# Reading the interface between a minibinder and VapC

The target was VapC, a bacterial ribonuclease of the kind found in toxin-antitoxin systems. Its binding site combined two helical stretches with the adjoining loops and the N-terminus. Every effect described here came from scoring a predicted structure, and neither the structures nor the outcomes were confirmed by experiment.

Target sequence: MSPVLLDTGPLVALVVGTDARHGWAIDQLKSMAPPLITCEAVIAEACFLLKREKLDPTEVIRLARAGLFEVRFDFGREAAVLQELMTRYRDQPMSFADACLVRLAELHPQSSVWTLDRDFKIYRRNRRSSIPLISPFD

Starting binder, 65 residues: MTEEQKEKIRYEFWQEVIVPKLEGNELDIAVPMLSFIYNIIETSDEDYTLEELKEKYREKVKKEQ

Here is the predicted structure of the unmutated complex.
């Protein structure tokens, strides 16, 4: 099975049963192979969004402990590449989590990024290659 | 089990046991099942078959009745 790189949008959609994309996220998850791969930046974003909506951010942690997803990203090892990515895309709305996911896509060449963010169509892995996406658009 | 064998059997349990139970588009059914398989695979030295894991899960559900 190809690795799935988990972005904040689908993670929130999974946790929040009233999210407009909840049903879509569940349906996509059925065709995947847990654990999905992610980074702490995505977890932090998801927890922030849940708390802002007055929901329980520990639900994100519960999913990780159950084995739905794992962190497979080492910031210390990747910091130089992340700085280069964020500099390259400084005129785009690339978040730190987006940069980490682009780097994960480079580290896992058989992977797809699961995202709700159209900006992933702009980002390239290895400078030139489009990133395979699992998304509700196009 | 090797890490490859663990990955394989977790995937088989996911596809055969958990996915059919994702009715109602809720993780509340799937998370306990996933937690079960993750815990038993990570904490046991035993080699399990998929059928043995299915039976252990069915027994767990009955005990919770």
């Amino acid at each position: 099975m190809s690795p799935v790189l988990l972005d904040t949008g689908p993670l929130v959609a999974l946790v929040v049963g009233t999210d407009a994309r909840h049903g879509w996220a569940i349906d996509q998850l059925k065709s995947m192979a847990p654990p999905l791969i992610t980074c702490e930046a995505v977890i932090a974003e998801a927890c922030f969004l849940l708390k802002r909506e007055k929901l329980d951010p520990t639900e994100v942690i519960r999913l990780a402990r159950a084995g739905l997803f794992e962190v497979r990203f080492d910031f210390g090892r990747e910091a130089a590449v992340l700085q280069e990515l964020m500099t390259r895309y400084r005129d785009q709305p690339m978040s730190f989590a987006d940069a980490c996911l682009v780097r994960l896509a480079e580290l896992h060449p058989q992977s797809s990024v699961w995202t709700l963010d159209r900006d992933f169509k702009i980002y390239r892995r290895n400078r030139r290659s489009s990133i395979p996406l699992i998304s509700p658009f196009d | 089990m090797t890490e490859e064998q663990k990955e394989k059997i977790r995937y088989e349990f996911w596809q055969e046991v958990i996915v059919p139970k994702l009715e109602g588009n809720e993780l509340d059914i799937a998370v306990p099942m996933l937690s079960f398989i993750y815990n038993i695979i990570e904490t046991s030295d035993e080699d399990y078959t998929l059928e043995e894991l299915k039976e252990k899960y069915r027994e767990k559900v009955k005990k919770e009745q």

The binder's first helix lay along target Leu29 to Pro34, while its second reached target Ile26 and the stretch from Arg62 to Leu68. Each mutant was built from the current lead, initially this starting binder, and compared with it. Replaced residues always belonged to the binder.

## The Lys30 region and the target's N-terminus

Asparagine in place of Gln15, with isoleucine in place of Val19, gave a binder likely to be far looser than the current lead. Gln15 had hydrogen-bonded to the backbone of target Lys30, and Val19 had rested against that lysine. The shorter asparagine may not have reached, but the mutant had no reliable pose in which to check.

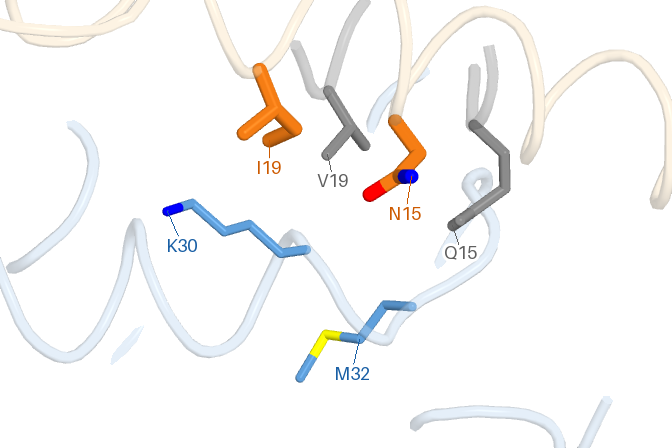
Asparagine for Gln15 and isoleucine for Val19 near target Lys30 and Met32, with old side chains gray, new ones orange and target residues blue. These views use one predicted model apiece and draw its polar contacts as dashes; a bond that most other predictions lack is treated as absent in the text.

Phenylalanine in place of Tyr11, with aspartate in place of Val31, was predicted to be worse. Tyr11 had leaned on target Met1 and Ala33, and Val31 on target Arg62. Although aspartate could in principle pair with arginine, no convincing complex emerged, and the lost hydroxyl and added charge could not be judged separately.

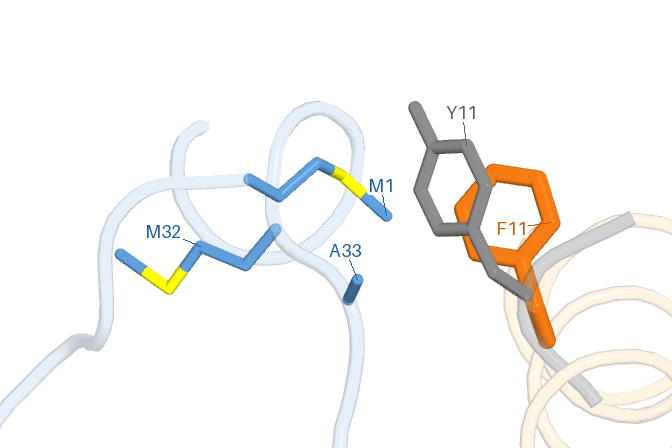
Phenylalanine for Tyr11, with target Met1, Met32 and Ala33.

Phenylalanine in place of Leu22 and methionine in place of Ser35 were predicted to make a poorer binder. The original residues had touched target Lys30 and Ala66, respectively. Both replacements added bulk, so crowding was plausible, though the binder's placement was uncertain.

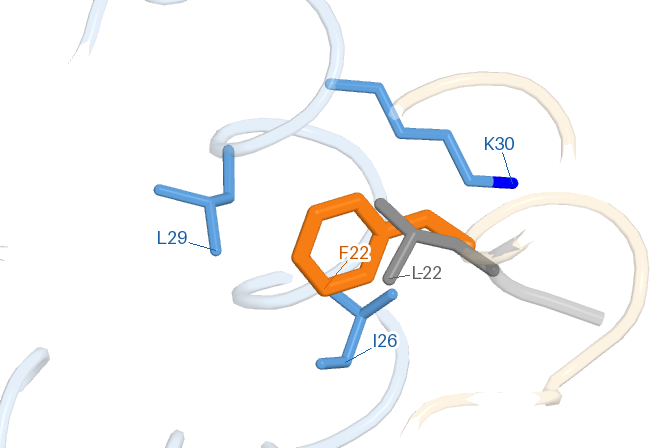
Phenylalanine for Leu22, laid onto the earlier design's pose, with target Ile26, Leu29 and Lys30.

With leucine in place of Tyr11 and proline in place of Tyr38, the modeled binder bound far less favorably. The rings against target Met1 and Ala33 and against target Ala66 and Gly67 were both removed, and no dependable pose remained. Proline, lacking a backbone NH, may also have disrupted the second helix.

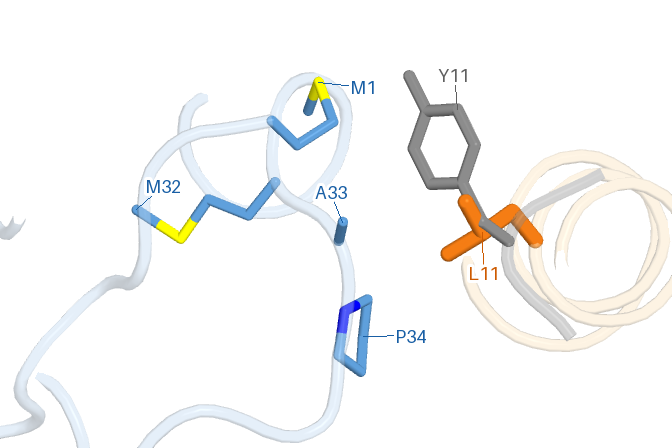
Leucine for Tyr11, with target Met1, Met32, Ala33 and Pro34.

## The second helix, from target Ile26 to Leu68

Modeling suggested that glutamine in place of Leu27, with aspartate in place of Ser35, loosened binding. Leu27 had nestled among target Leu14, Ile26 and Leu63, while Ser35 sat against target Ala66. Burying a charge beside that alanine could have been costly, but the docking was too uncertain to say.

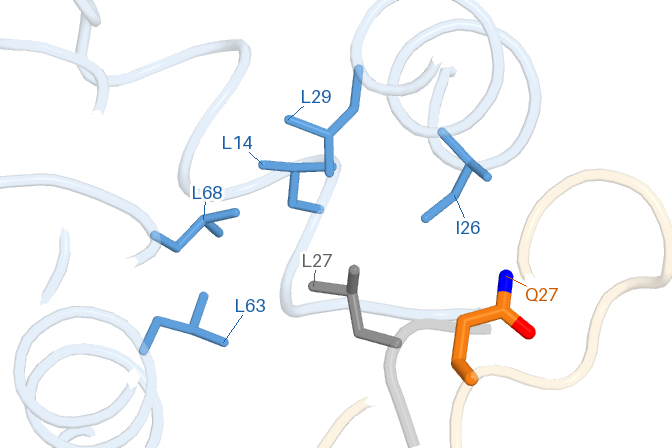
Glutamine for Leu27, laid onto the earlier design's pose, with target Leu14, Ile26, Leu29, Leu63 and Leu68.

Aspartate in place of Glu23 and methionine in place of Leu34 made a better predicted binder, which became the current lead. Glu23 had no stable partner, whereas Asp23 formed a salt bridge with target Lys30. Met34 kept target Ala66 and Leu68 but lost Gly67. Elsewhere, binder Trp14 gained target Leu68 and binder Leu22 gained target Leu29, while binder Leu27 lost target Leu63. The salt bridge was an attractive explanation, although it was not isolated.

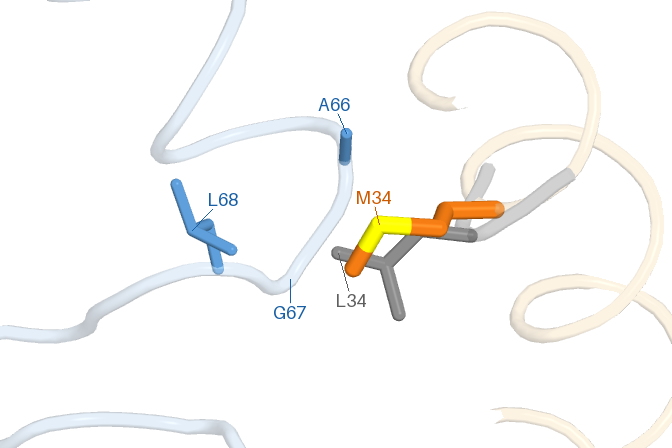
Methionine for Leu34, with target Ala66, Gly67 and Leu68.

Leucine in place of both Met33 and Met34 likely gave a looser binder. Position 33 had no lasting target contact either way. Leu34 only grazed target Ala66, where methionine had engaged both Ala66 and Leu68. Binder Val31 also lost target Arg62, though binder Asp28 regained a salt bridge to it, suggesting that the helix had settled differently.

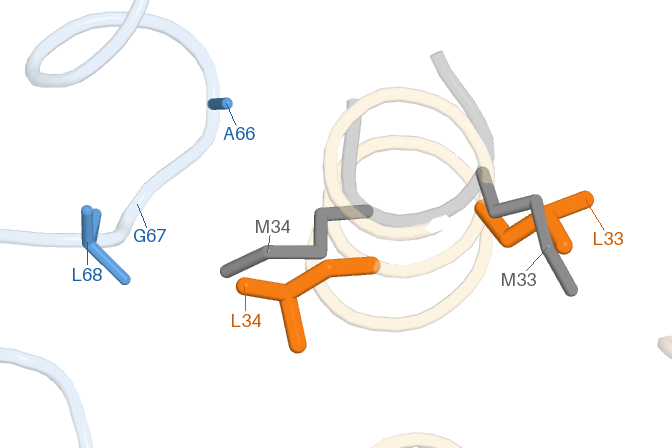
Leucines for Met33 and Met34, with target Ala66, Gly67 and Leu68.

Glutamate in place of Leu27, with leucine in place of Met34, came out worse in the prediction. Leu27 by then only brushed target Leu14 and Ile26, while Met34 lay against target Ala66 and Leu68. The mutant could not be placed reliably, leaving the cause open.

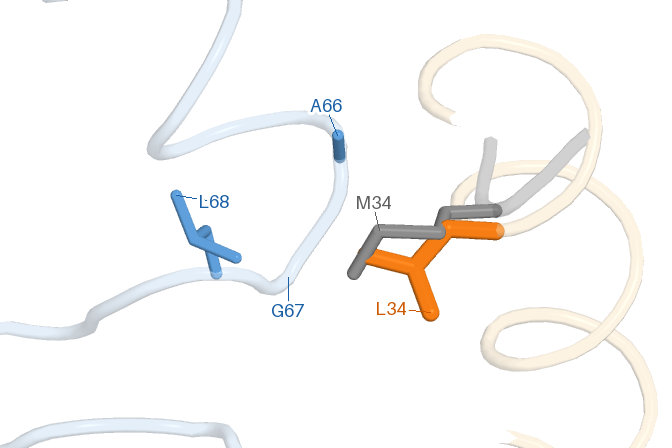
Leucine for Met34, with target Ala66, Gly67 and Leu68.

Glutamate in place of Leu27 and leucine in place of Met34, joined by leucine in place of Lys56, were predicted to leave a far poorer binder. Again there was no trustworthy pose. Only position 56 distinguished this mutant from the previous one, yet Lys56, in the third helix, had no steady target contact. Any added harm was presumably indirect, perhaps through the binder's fold.

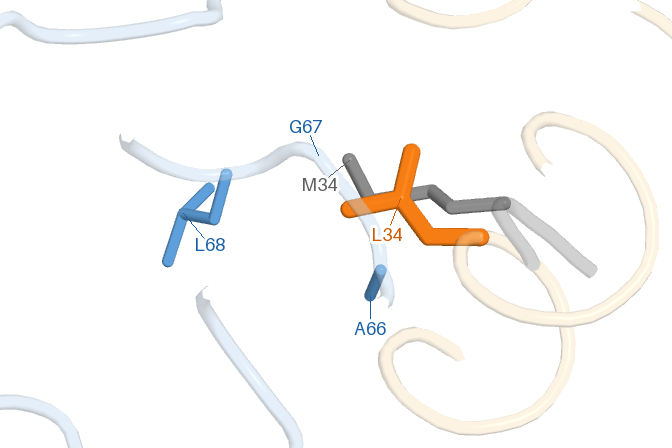
Leucine for Met34 in the triple mutant, with target Ala66, Gly67 and Leu68.

## Side chains facing target Lys30, Arg62 and Ala66

With tryptophan in place of Val19 and tyrosine in place of Pro32, the binder bound far less favorably in simulation. Val19 had fitted against target Lys30, while Pro32 hardly reached target Arg62. No clear binding mode survived. Like the earlier isoleucine, tryptophan may have been too large for position 19, but neither was tried alone.

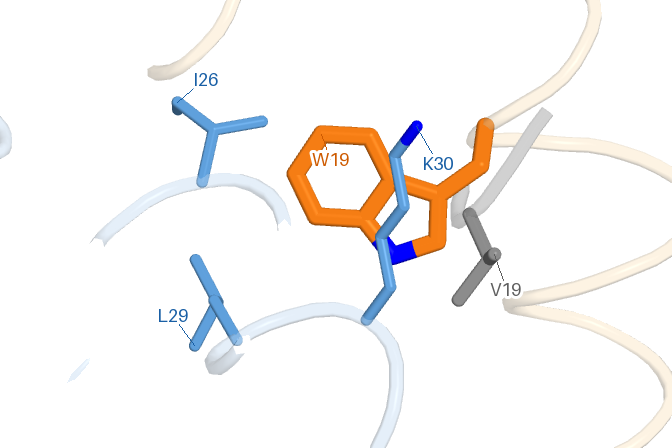
Tryptophan for Val19, with target Ile26, Leu29 and Lys30.

The model suggested that glutamate in place of Leu22, with isoleucine in place of Leu27, loosened binding greatly and left the pose unresolved. Leu22 had covered target Leu29 and Lys30, a mostly hydrocarbon surface that a carboxylate would probably suit poorly. Isoleucine also moved the branch point of a side chain that had lightly touched target Leu14 and Ile26.

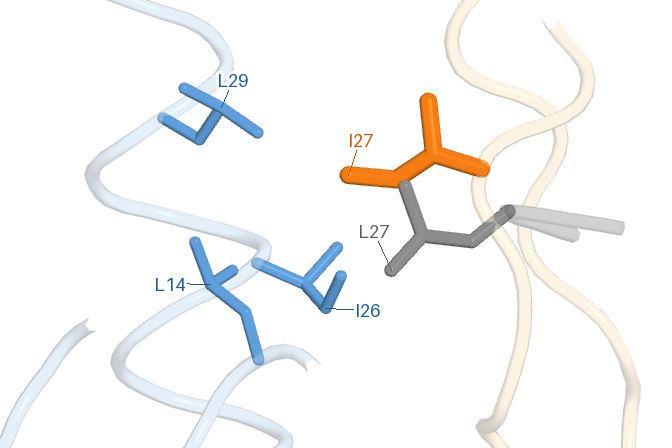
Isoleucine for Leu27, with target Leu14, Ile26 and Leu29.

Alanine in place of Val17, threonine in place of Tyr38 and lysine in place of Glu42 made a better predicted binder, and all were carried forward. Tyr38 had only skimmed target Ala66 and Gly67. Thr38 sat against Ala66 and hydrogen-bonded to its backbone, suggesting that a short hydroxyl side chain suited this helix end. Binder Arg10 also gained a hydrogen bond to the backbone of target Gly67, while binder Trp14 lost target Leu68. Positions 17 and 42 made no steady contact but could have contributed indirectly.

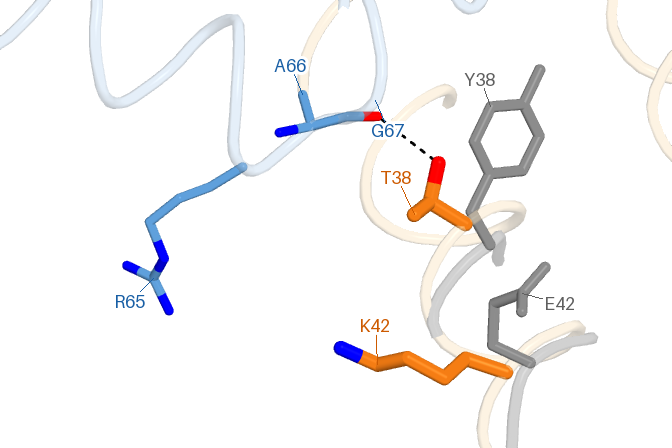
Threonine for Tyr38 and lysine for Glu42, with target Arg65, Ala66 and Gly67.

Aspartate in place of Asn25, with glutamine in place of Val31, likely made the binder far looser. Asp25, in the loop, gained a hydrogen bond to target His22, but Gln31 kept only target Leu63 where valine had also touched Arg62. Binder Leu22 and Leu27 both lost target Ile26, and binder Asp23 lost its packing against target Lys30. Those losses apparently outweighed the new bond.

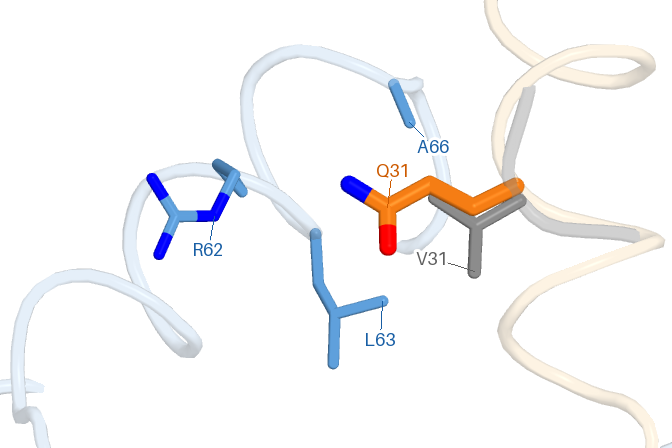
Glutamine for Val31, with target Arg62, Leu63 and Ala66.

Leucine in place of Met34, with valine in place of Leu53, was predicted to be better and became the current lead. Leu34 added target Pro34 and Gly67 to methionine's partners, Ala66 and Leu68, while position 53 stayed off the interface. Leucine here had accompanied poorer predictions earlier, so its fit seemed to depend on the surrounding replacements.

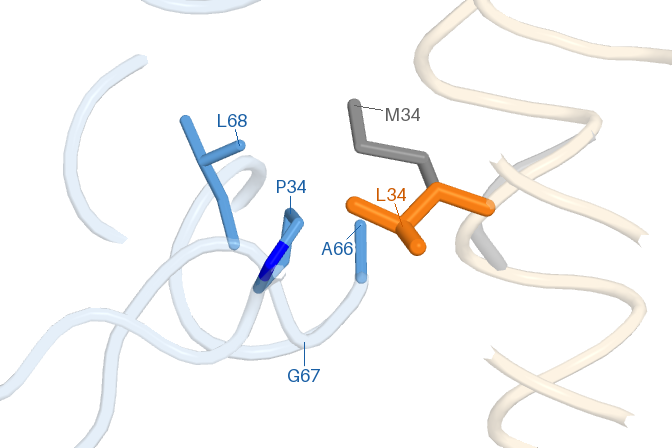
Leucine for Met34, with target Pro34, Ala66, Gly67 and Leu68.

## The turn beside target His22 and Ile26

Isoleucine in place of both Asn25 and Leu27 was predicted to leave a far poorer binder, with no credible pose. Asn25 had grazed target His22 and Ile26, and Leu27 had rested on Ile26. Asparagine tolerates turn geometries that isoleucine resists, so the loop may have been strained.

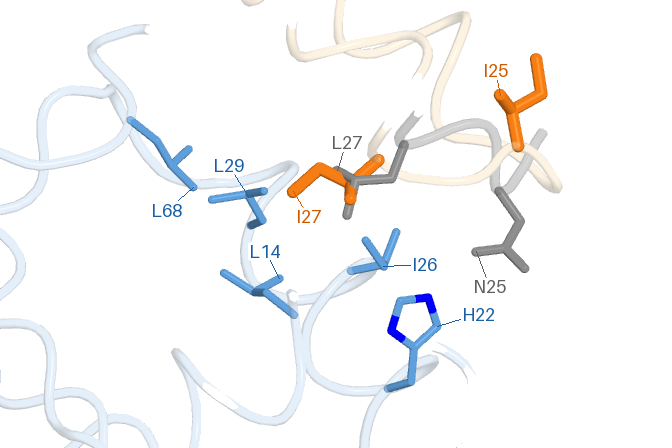
Isoleucines for Asn25 and Leu27, with target Leu14, His22, Ile26, Leu29 and Leu68.

With glutamate in place of Leu27 and serine in place of Pro32, the modeled binder bound more favorably, and both were kept. Glu27 retained leucine's contact with target Ile26 and added a hydrogen bond to target His22. Ser32 had no steady partner, but removing proline may have relaxed the helix: binder Ser35 gained a backbone-to-backbone hydrogen bond with target Ala66, and binder Thr38 reached target Gly67. Glu27 had appeared in poorer mutants that retained proline, so context probably mattered.

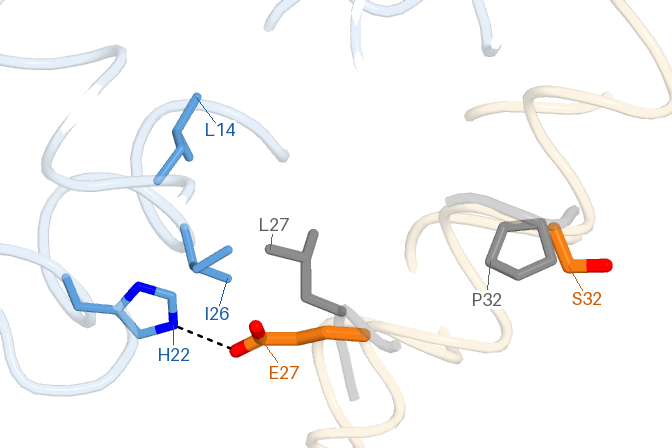
Glutamate for Leu27 and serine for Pro32, with target Leu14, His22 and Ile26.

That mutant was the best design overall, predicted to bind far better than the start, with a confidently modeled interface.

Final sequence: MTEEQKEKIRYEFWQEAIVPKLDGNEEDIAVSMLSFITNIIKTSDEDYTLEEVKEKYREKVKKEQ

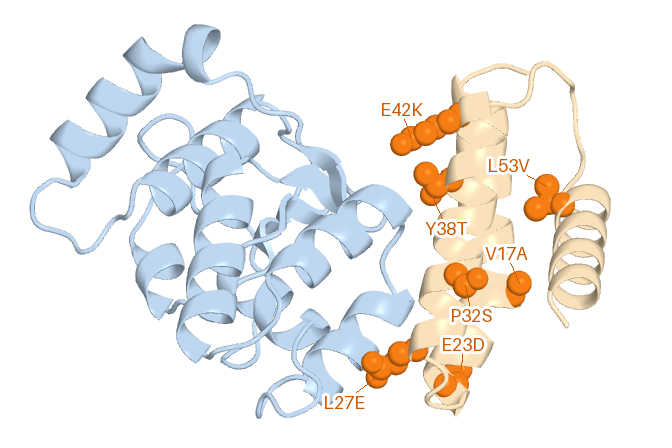
The final complex, with the target pale blue, the binder pale orange and side chains differing from the start as orange spheres.

## What the predictions favored against VapC

On the binder's first helix, the predictions favored aromatic Tyr11 against target Met1 and Ala33, and Trp14, never replaced, against target Leu29 and Pro34. Target Lys30 was surrounded by binder side chains: Gln15 bonding to its backbone, aliphatic Val19 and Leu22 alongside it, and Asp23 pairing with its charge.

On the second helix, they favored Glu27 reaching target His22 across Ile26, compact Val31 on target Leu63, and a flexible or branched hydrophobe at 34, ultimately leucine, over target Ala66 to Leu68. Small, polar Ser35 and Thr38 met the backbone of target Ala66.

Replacements to avoid, judging by the poorer predictions, included extra bulk at binder positions 19, 22 or 35, acids at 22, 31 or 35, glutamine at 31, isoleucine at 27, proline at 38, and changes to Tyr11, Gln15 or Asn25. All came in combinations, and positions 27 and 34 showed that the same residue could fare differently in another background.